A methionine at the very N terminus of the target, a DUF2383 domain-containing protein from Alphaproteobacteria, is the most distinctive residue of this largely helical site. The binder is a nanobody, numbered sequentially along its chain. All structures and binding effects here are computed, not measured.

Target: MVTTVGTENSTEKLIENCILLEHDAIAAYETVIDRLESTEFRARLRDFRDDHLSHLDALKAIAGEHGVAVPESGDAKEMMTTGKIKLADFVGDDGTILRAMTTNEADTVSAYEHAVANDNLPAAMRPMVESALADERRHKDWMERNSTRG

Starting nanobody: QVKLEESGGGLVQAGGSLRLSCAASERTFNTSAVAWFRQAPGAEREFVAVIGGLGDGTYYADSVKGRFTISRDNAKVTVYLQMNNLKREDTAVYFCAVRPFILFSTKEDRYDYWGQGTQVTVSS

This is the structural model for those sequences.
């Protein structure tokens, strides 16, 4: 399964949907970091979340240059902050959390792979897309390697 | 291509129950957010229920809260919608939708994969 993010028919939608994806990626990290038992894994996932924050900042600058409205938050984060989502206590070890987060990182890898190949990608956006794709591949590889250690 | 197979629809009397199933061919389904949407004749498609990729975060539309329960069985790569105390207003085509991401959304444009739909008809 791969996302359709990054395949948009317009520059404005491409930018907007990448911003929404990064908001949701950050929200996922914020959901799981404190559930990890390993202090090493918590620290590493905080570093990965910070990479997504950097991607978001770059995308916001590009949105400003293109007159694209910047979503203030993703859908899931908005629902969590308004109290509409109740997440039960997660039952599972650190490896299970990392395997689930691999799904998210594979999603962002696919989105940025699509974006780099999209004719609607602005030239000014290409360097950040290529950098973000490298970051997401590194995140995914790390999570895959460490999810088998439990 | 990834295929979603809905089943369990049909004709039922008001007050009755049905269980819808959404099965997938890929195990990434087991860590993906899965939602049910429905479309009544002449209406826009509307959100019904969703379960997150971690398996315990759920959310329901107000119109079905307390009557419908979404759950997942990762061994069968399947998500269920248990629909109890069905009403005529529940008559619709029900669609399974998947987002390959652990966090869910109630917005249909966030879902990348859609089943073909299964008809639920509630008679008086």
């Amino acid at each position: 399964m791969v996302t359709t993010v990054g395949t948009e028919n317009s520059t404005e939608k491409l930018i907007e949907n990448c911003i929404l994806l990064e908001h949701d990626a950050i929200a996922a990290y914020e959901t799981v970091i404190d559930r990890l038992e390993s202090t090493e894994f918590r620290a590493r996932l905080r570093d990965f979340r910070d990479d997504h924050l950097s991607h978001l900042d770059a995308l916001k600058a590009i949105a400003g240059e293109h007159g694209v409205a910047v979503p203030e938050s993703g859908d899931a984060k908005e629902m969590m902050t308004t109290g509409k989502i109740k997440l039960a206590d997660f039952v599972g070890d650190d490896g299970t959390i990392l395997r689930a987060m691999t799904t998210n990182e594979a999603d962002t890898v696919s989105a940025y792979e699509h974006a780099v190949a999209n004719d609607n990608l602005p030239a000014a956006m290409r360097p950040m897309v290529e950098s973000a794709l490298a970051d997401e591949r590194r995140h995914k590889d790390w999570m895959e390697r460490n999810s088998t250690r439990g | 291509q990834v295929k979603l197979e809905e089943s369990g629809g049909g004709l039922v009397q008001a007050g009755g129950s049905l269980r819808l199933s959404c099965a997938a061919s890929e195990r990434t389904f087991n860590t993906s957010a899965v939602a049910w949407f429905r479309q009544a004749p002449g209406a826009e498609r509307e959100f019904v229920a969703v379960i997150g990729g971690l398996g315990d975060g759920t959310y329901y539309a107000d119109s079905v809260k307390g009557r419908f329960t979404i759950s997942r069985d990762n061994a069968k790569v399947t998500v269920y919608l248990q629909m109890n105390n069905l009403k005529r207003e529940d008559t619709a085509v029900y669609f399974c939708a998947v987002r390959p991401f652990i966090l869910f959304s109630t917005k249909e444009d966030r879902y990348d994969y859609w089943g073909q739909g299964t008809q639920v008809t509630v008679s008086s």

Binder residues V2, E26, F29, V98, P100 and Y113 initially surround the target's M1. CDR3 lies across the helices bearing target D24, D75 and N104, while CDR2 faces the target's K84–V91 loop. Each round edits the incumbent, the best design so far.

In the event of I102->F, in CDR3, affinity for the target will probably increase. The isoleucine packs against target A28, A100 and N104 and hydrogen-bonds to N104 through its backbone. Phenylalanine keeps all of this and also reaches V32 and M101, apparently filling a nonpolar patch more completely. The variant becomes the incumbent.

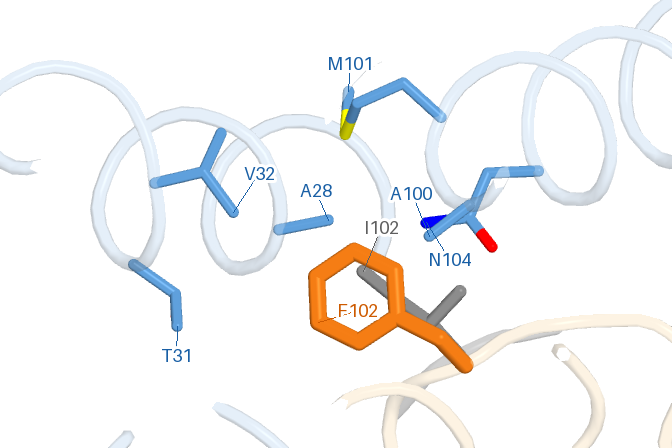
I102->F among target A28, V32, A100, M101 and N104, with the old side chain gray, the new one orange and target residues blue. Throughout, dashed lines are the polar contacts of just the one model drawn; the text goes by what most predictions agree on, which may be fewer bonds.

The F101->L variant's predicted affinity falls sharply. Leucine at this CDR3 position still touches target D24, N104 and D107 but loses A25 and A28, which suggests that the ring's breadth is needed to cover these alanines. F101 stays.

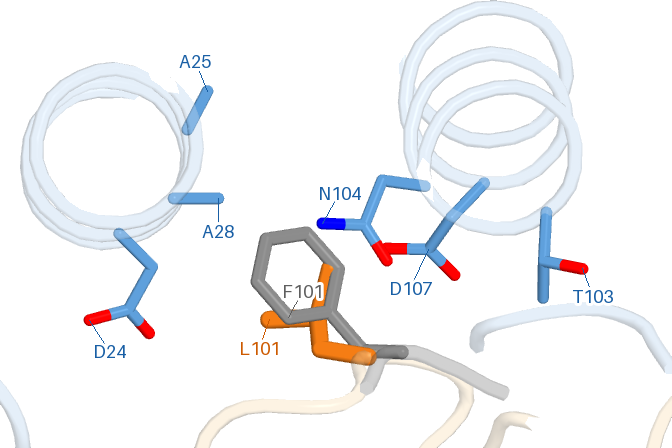
F101->L beside target D24, A25, A28, N104 and D107.

In this binder, S32->G/G57->A/F101->L reduces predicted binding. L101 again misses target A25 and A28. G32 in CDR1 only grazes the target, as the serine does, while A57 in CDR2 gains target D89 and F90. The new packing may soften the loss, but the incumbent stands.

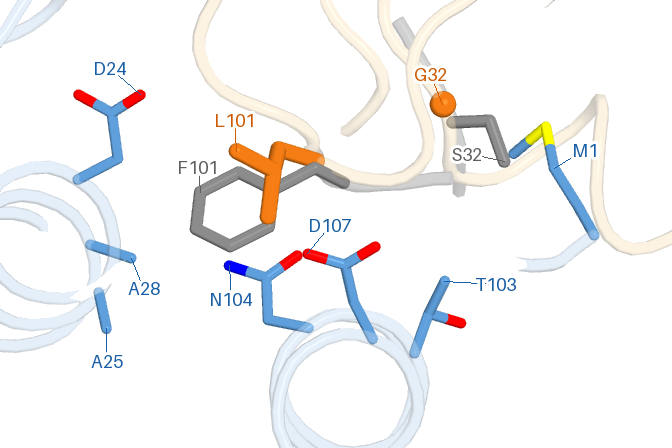
F101->L and S32->G near target M1, D24, A25, A28 and N104.

With G55->E, affinity will probably stay about where it is. Neither residue makes lasting contact with the target from this CDR2 position. Elsewhere, target D75 trades a hydrogen bond with the backbone of binder T106 for a salt bridge with binder K107. The edit is not kept.

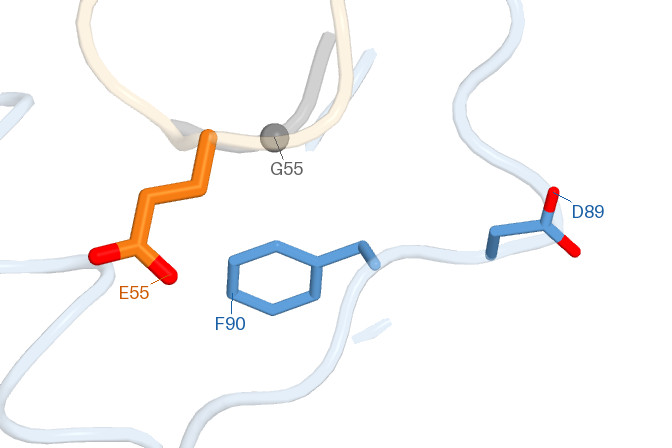
G55->E near target D89 and F90.

The F102->R variant's computed affinity drops steeply, and the complex can no longer be modelled with confidence. No new contacts can be trusted, but a charged side chain is plausibly ill suited to the nonpolar surface of target A28, V32, A100 and M101. F102 stays.

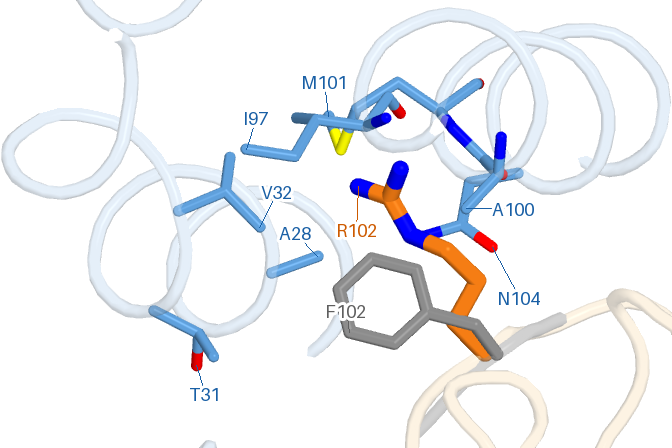
F102->R, laid onto the earlier design's pose, among target A28, V32, A100 and M101.

The CDR1 edit T31->I is predicted to reduce binding. The binder's threonine packs on target A100 and hydrogen-bonds to T103, whereas isoleucine merely rests against T103. The missing hydroxyl is a likely cause, though binder F101 also slips off target D107. The threonine is retained.

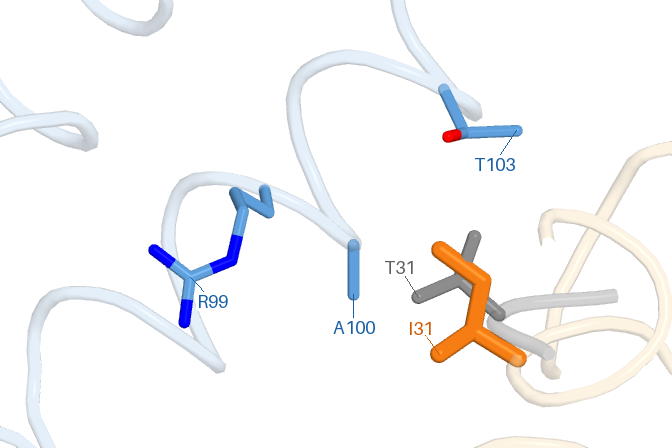
Binder T31->I beside target R99, A100 and T103.

In the event of G55->F/D56->E/P100->A, affinity will probably decrease. In CDR2, F55 gains target I85, D89 and F90, and E56 is as peripheral as the aspartate. In CDR3, the alanine keeps the proline's contact with target M1 and adds D107, which binder F101 loses. Removing proline may loosen the loop, but no edit is isolated and none is kept.

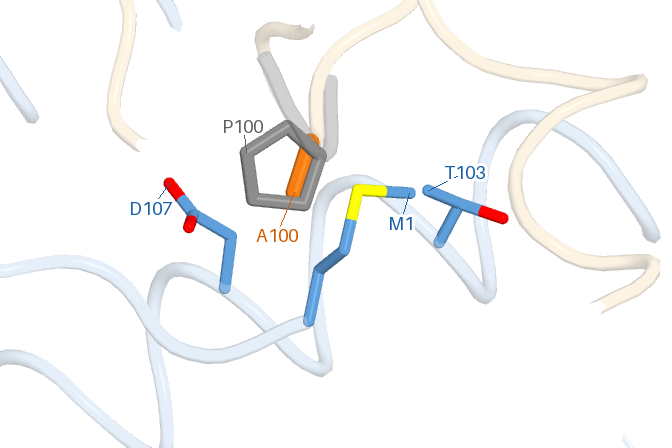
P100->A near target M1, T103 and D107.

The L54->F variant's predicted affinity decreases greatly. This CDR2 leucine packs on target F90 and A100, and the ring extends further, to T96 and I97. Binder F102 meanwhile loses target V32, so the added bulk may disturb a well-placed neighbor. L54 stays.

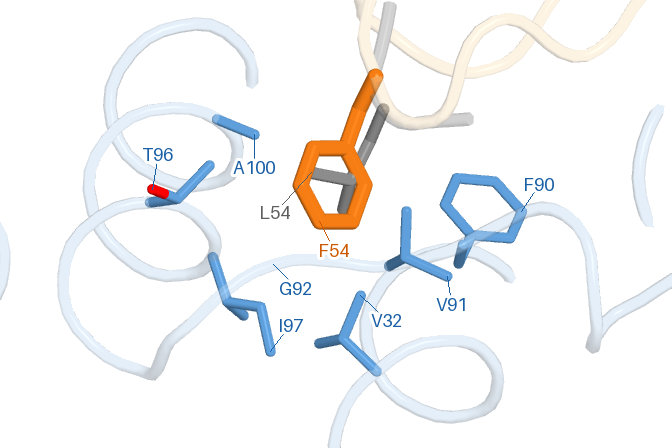
L54->F among target V32, F90, T96, I97 and A100.

Together, T31->L/D56->E/T106->P severely reduce modelled binding. L31 touches target R99 and A100 but cannot hydrogen-bond to T103, and E56 only brushes the target loop. P106 in CDR3 keeps target M79 but, having no amide hydrogen, forfeits the backbone bond to D75. The lost polar contacts may contribute, and the incumbent is unchanged.

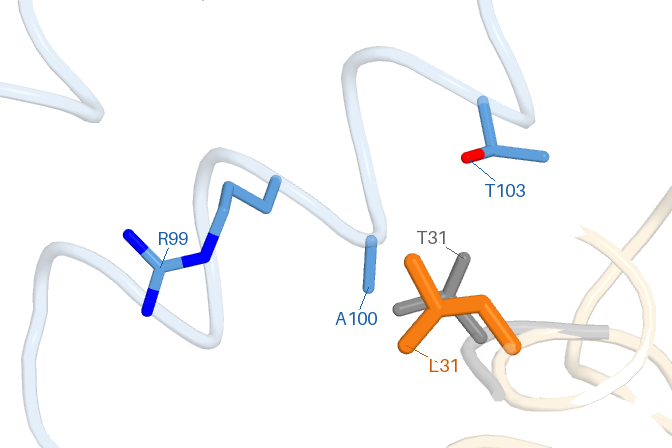
Binder T31->L beside target R99, A100 and T103.

With F102->Y, affinity will probably decrease. Tyrosine preserves the backbone bond to target N104 and the packing on V32 and A100, but gives up A28 and M101. Binder F101 also loses A28, and a new salt bridge from binder D56 to target R35 does not compensate. As with arginine, polarity seems unwelcome here, and phenylalanine remains.

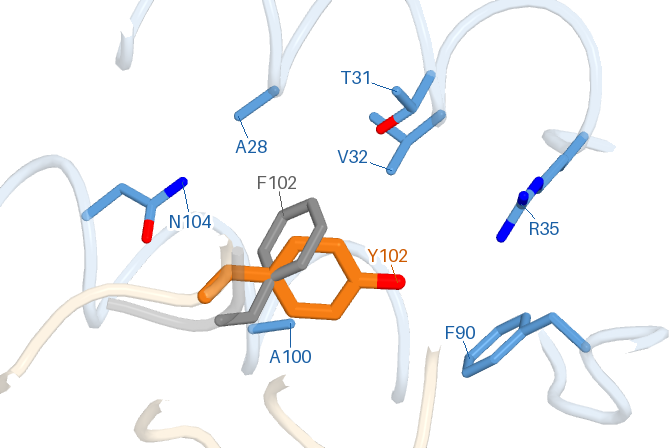
F102->Y among target A28, V32, R35, A100 and N104.

The D56->A variant's computed affinity decreases. Both side chains only skim target K86 and L87, so local contacts do not explain the result. The effect may be indirect, as binder T31 loses its bond to target T103, F101 loses target D107, and F102 exchanges target A100 for F90. D56 stays.

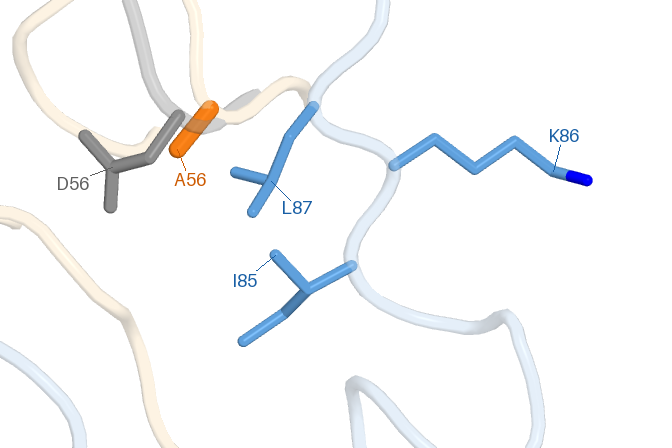
D56->A beside target I85, K86 and L87.

In this binder, G57->E boosts predicted binding. Glycine hardly reaches target K86, whereas glutamate packs against it and hydrogen-bonds to its backbone, presumably securing CDR2 to the target loop. The exchange of partners at target D75 recurs, but it accompanies neutral and unfavorable edits too and is an unlikely cause. This variant is the new incumbent.

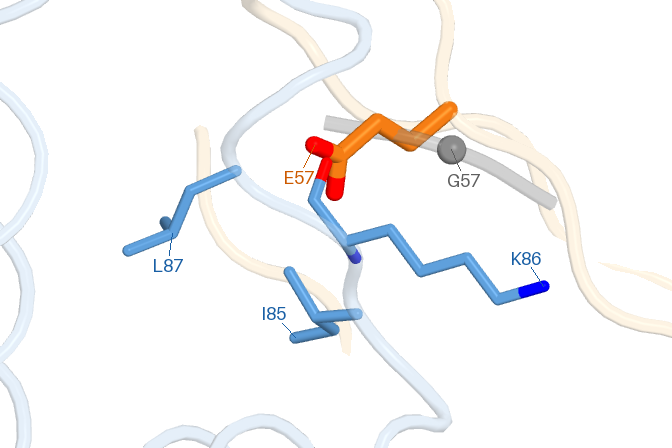
G57->E beside target I85, K86 and L87.

In the event of G55->E/L103->F/K107->Y, affinity will probably increase. E55 now packs on target L87 and A88 and bonds to the A88 backbone. In CDR3, F103 keeps the leucine's contacts with target A27, A28 and A76 and adds target T31, M80 and I85. Y107 gives up the lysine's salt bridge with target D75 to hydrogen-bond with E78 and pack on E78 and M79. Broader aromatic coverage is a plausible explanation, though the individual shares are unresolved. All three edits are carried forward.

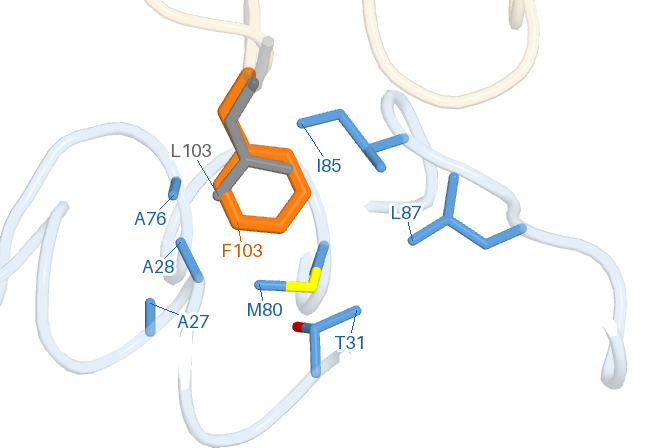
L103->F among target A27, A28, T31, A76, M80 and I85.

The V98->I/P100->G/F104->L variant's predicted affinity falls sharply. Within CDR3, I98 still packs on target M1, but G100 largely lets go of it, and L104 keeps target I85 while trading K84 for M79. Binder E26 also loses its bond to the M1 backbone, and F103 loses target I85. A more flexible, less well packed loop could account for this, and the incumbent stands.

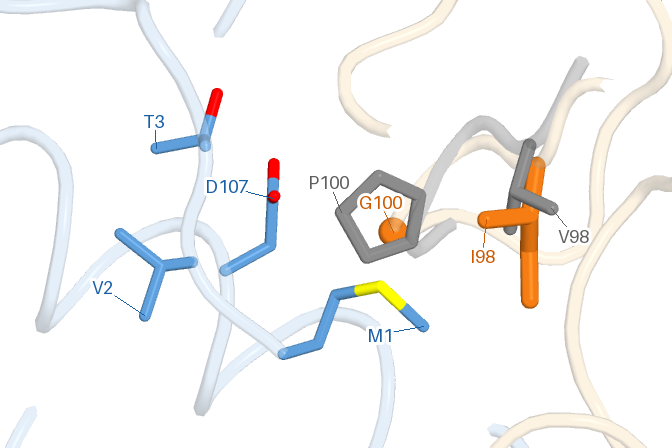
P100->G and V98->I near target M1, V2, T3 and D107.

The combination G53->W/S105->F/Y107->S greatly reduces modelled binding. W53 gives CDR2 new packing on target T96 and A100, but binder E55 loses target L87 and A88. In CDR3, F105 replaces the serine's hydrogen bond to target D75 with packing on M79, and S107 leaves E78 and M79 altogether. Added bulk appears not to make up for these losses, and nothing is kept.

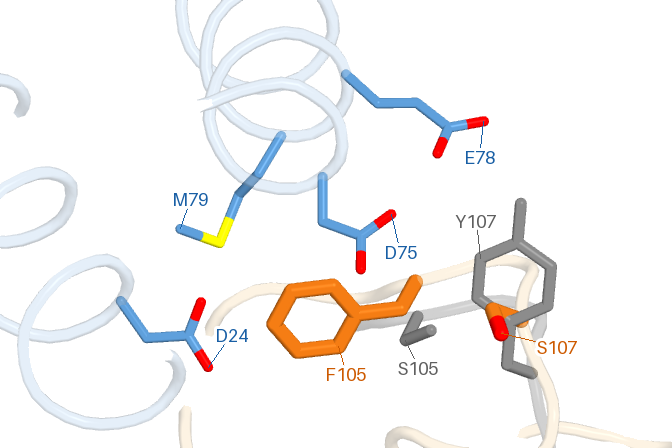
S105->F and Y107->S near target D75, E78 and M79.

With E55->S, affinity will probably stay much the same. Serine exchanges the contacts with target L87 and A88, hydrogen bond included, for packing on F90. Like the earlier lone G55->E edit, this suggests that the glutamate matters little, so the gain it accompanied more likely comes from F103, Y107 or both. The incumbent keeps E55.

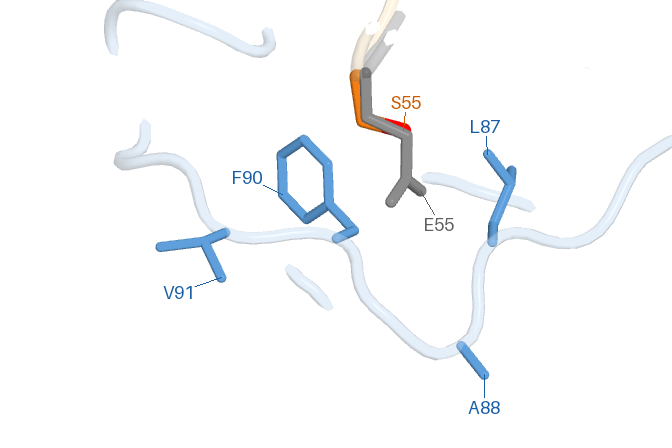
E55->S near target L87, A88, F90 and V91.

The L54->H/F104->Y/Y107->R variant's computed affinity drops steeply, and no reliable binding arrangement emerges. In the incumbent, L54 packs on target V32, L87 and V91, F104 on K84 and I85, and Y107 on E78 and M79. Each replacement is more polar, which may spoil that packing, but the cause cannot be assigned. The edits are discarded.

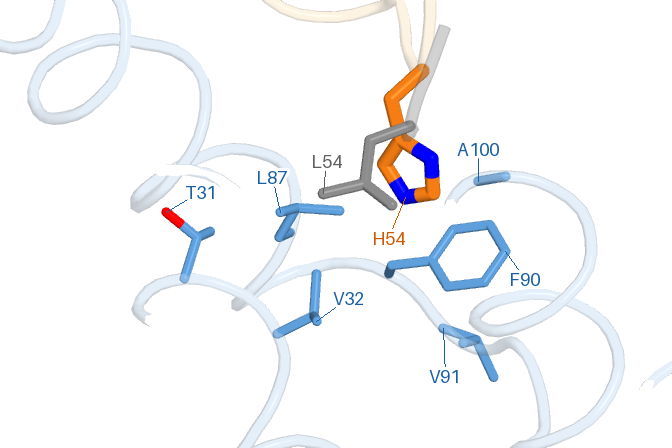
L54->H near target V32, L87, F90 and V91.

In this binder, T31->L/T106->V/Y107->D strongly reduces predicted binding. L31 again lacks the hydrogen bond to target T103, and V106 shifts from target K84 to M79. The aspartate loses the tyrosine's contacts and may be repelled by target D75 and E78. The incumbent is retained.

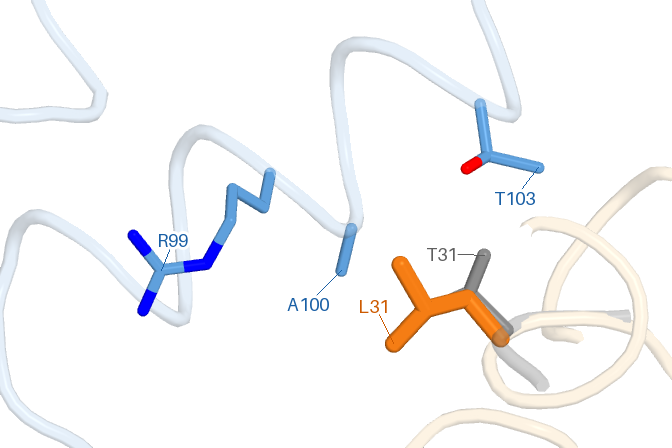
Binder T31->L next to target R99, A100 and T103.

The best design carries G55->E/G57->E/I102->F/L103->F/K107->Y. It is predicted to bind far better than the starting nanobody, with a confidently modelled interface.

Final nanobody: QVKLEESGGGLVQAGGSLRLSCAASERTFNTSAVAWFRQAPGAEREFVAVIGGLEDETYYADSVKGRFTISRDNAKVTVYLQMNNLKREDTAVYFCAVRPFFFFSTYEDRYDYWGQGTQVTVSS

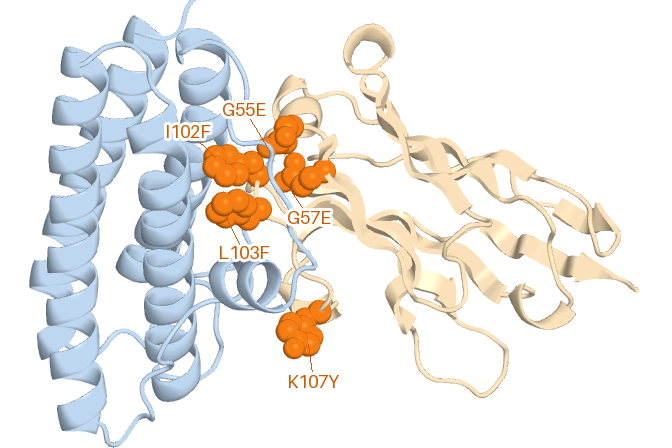
The final complex, with the target pale blue, the binder pale orange and side chains that differ from the start as orange spheres.

The predictions favor an aromatic CDR3 spread over this target's alanine-rich helices. Phenylalanine suits binder position 101, over target A25 and A28, and position 102, over A28, A100 and M101. F103 against target M80 and I85 and Y107 against E78 and M79 are supported jointly. Binder P100 against target M1 and F104 against I85 also seem worth keeping, though they are only ever changed alongside other residues.

Around this core, the predictions favor threonine at binder position 31 to bond with target T103, leucine at 54 and aspartate at 56. Glutamate is favored at 57, where it ends up packing on target L87, while 55 tolerates glycine, serine or glutamate. The final model also pairs binder R99 with target D24, and S105 and R110 with D75. Best avoided are a smaller side chain at 101, polarity or charge at 102, loss of the hydroxyl at 31, and extra bulk at 54, where additional contacts come with weaker predicted binding.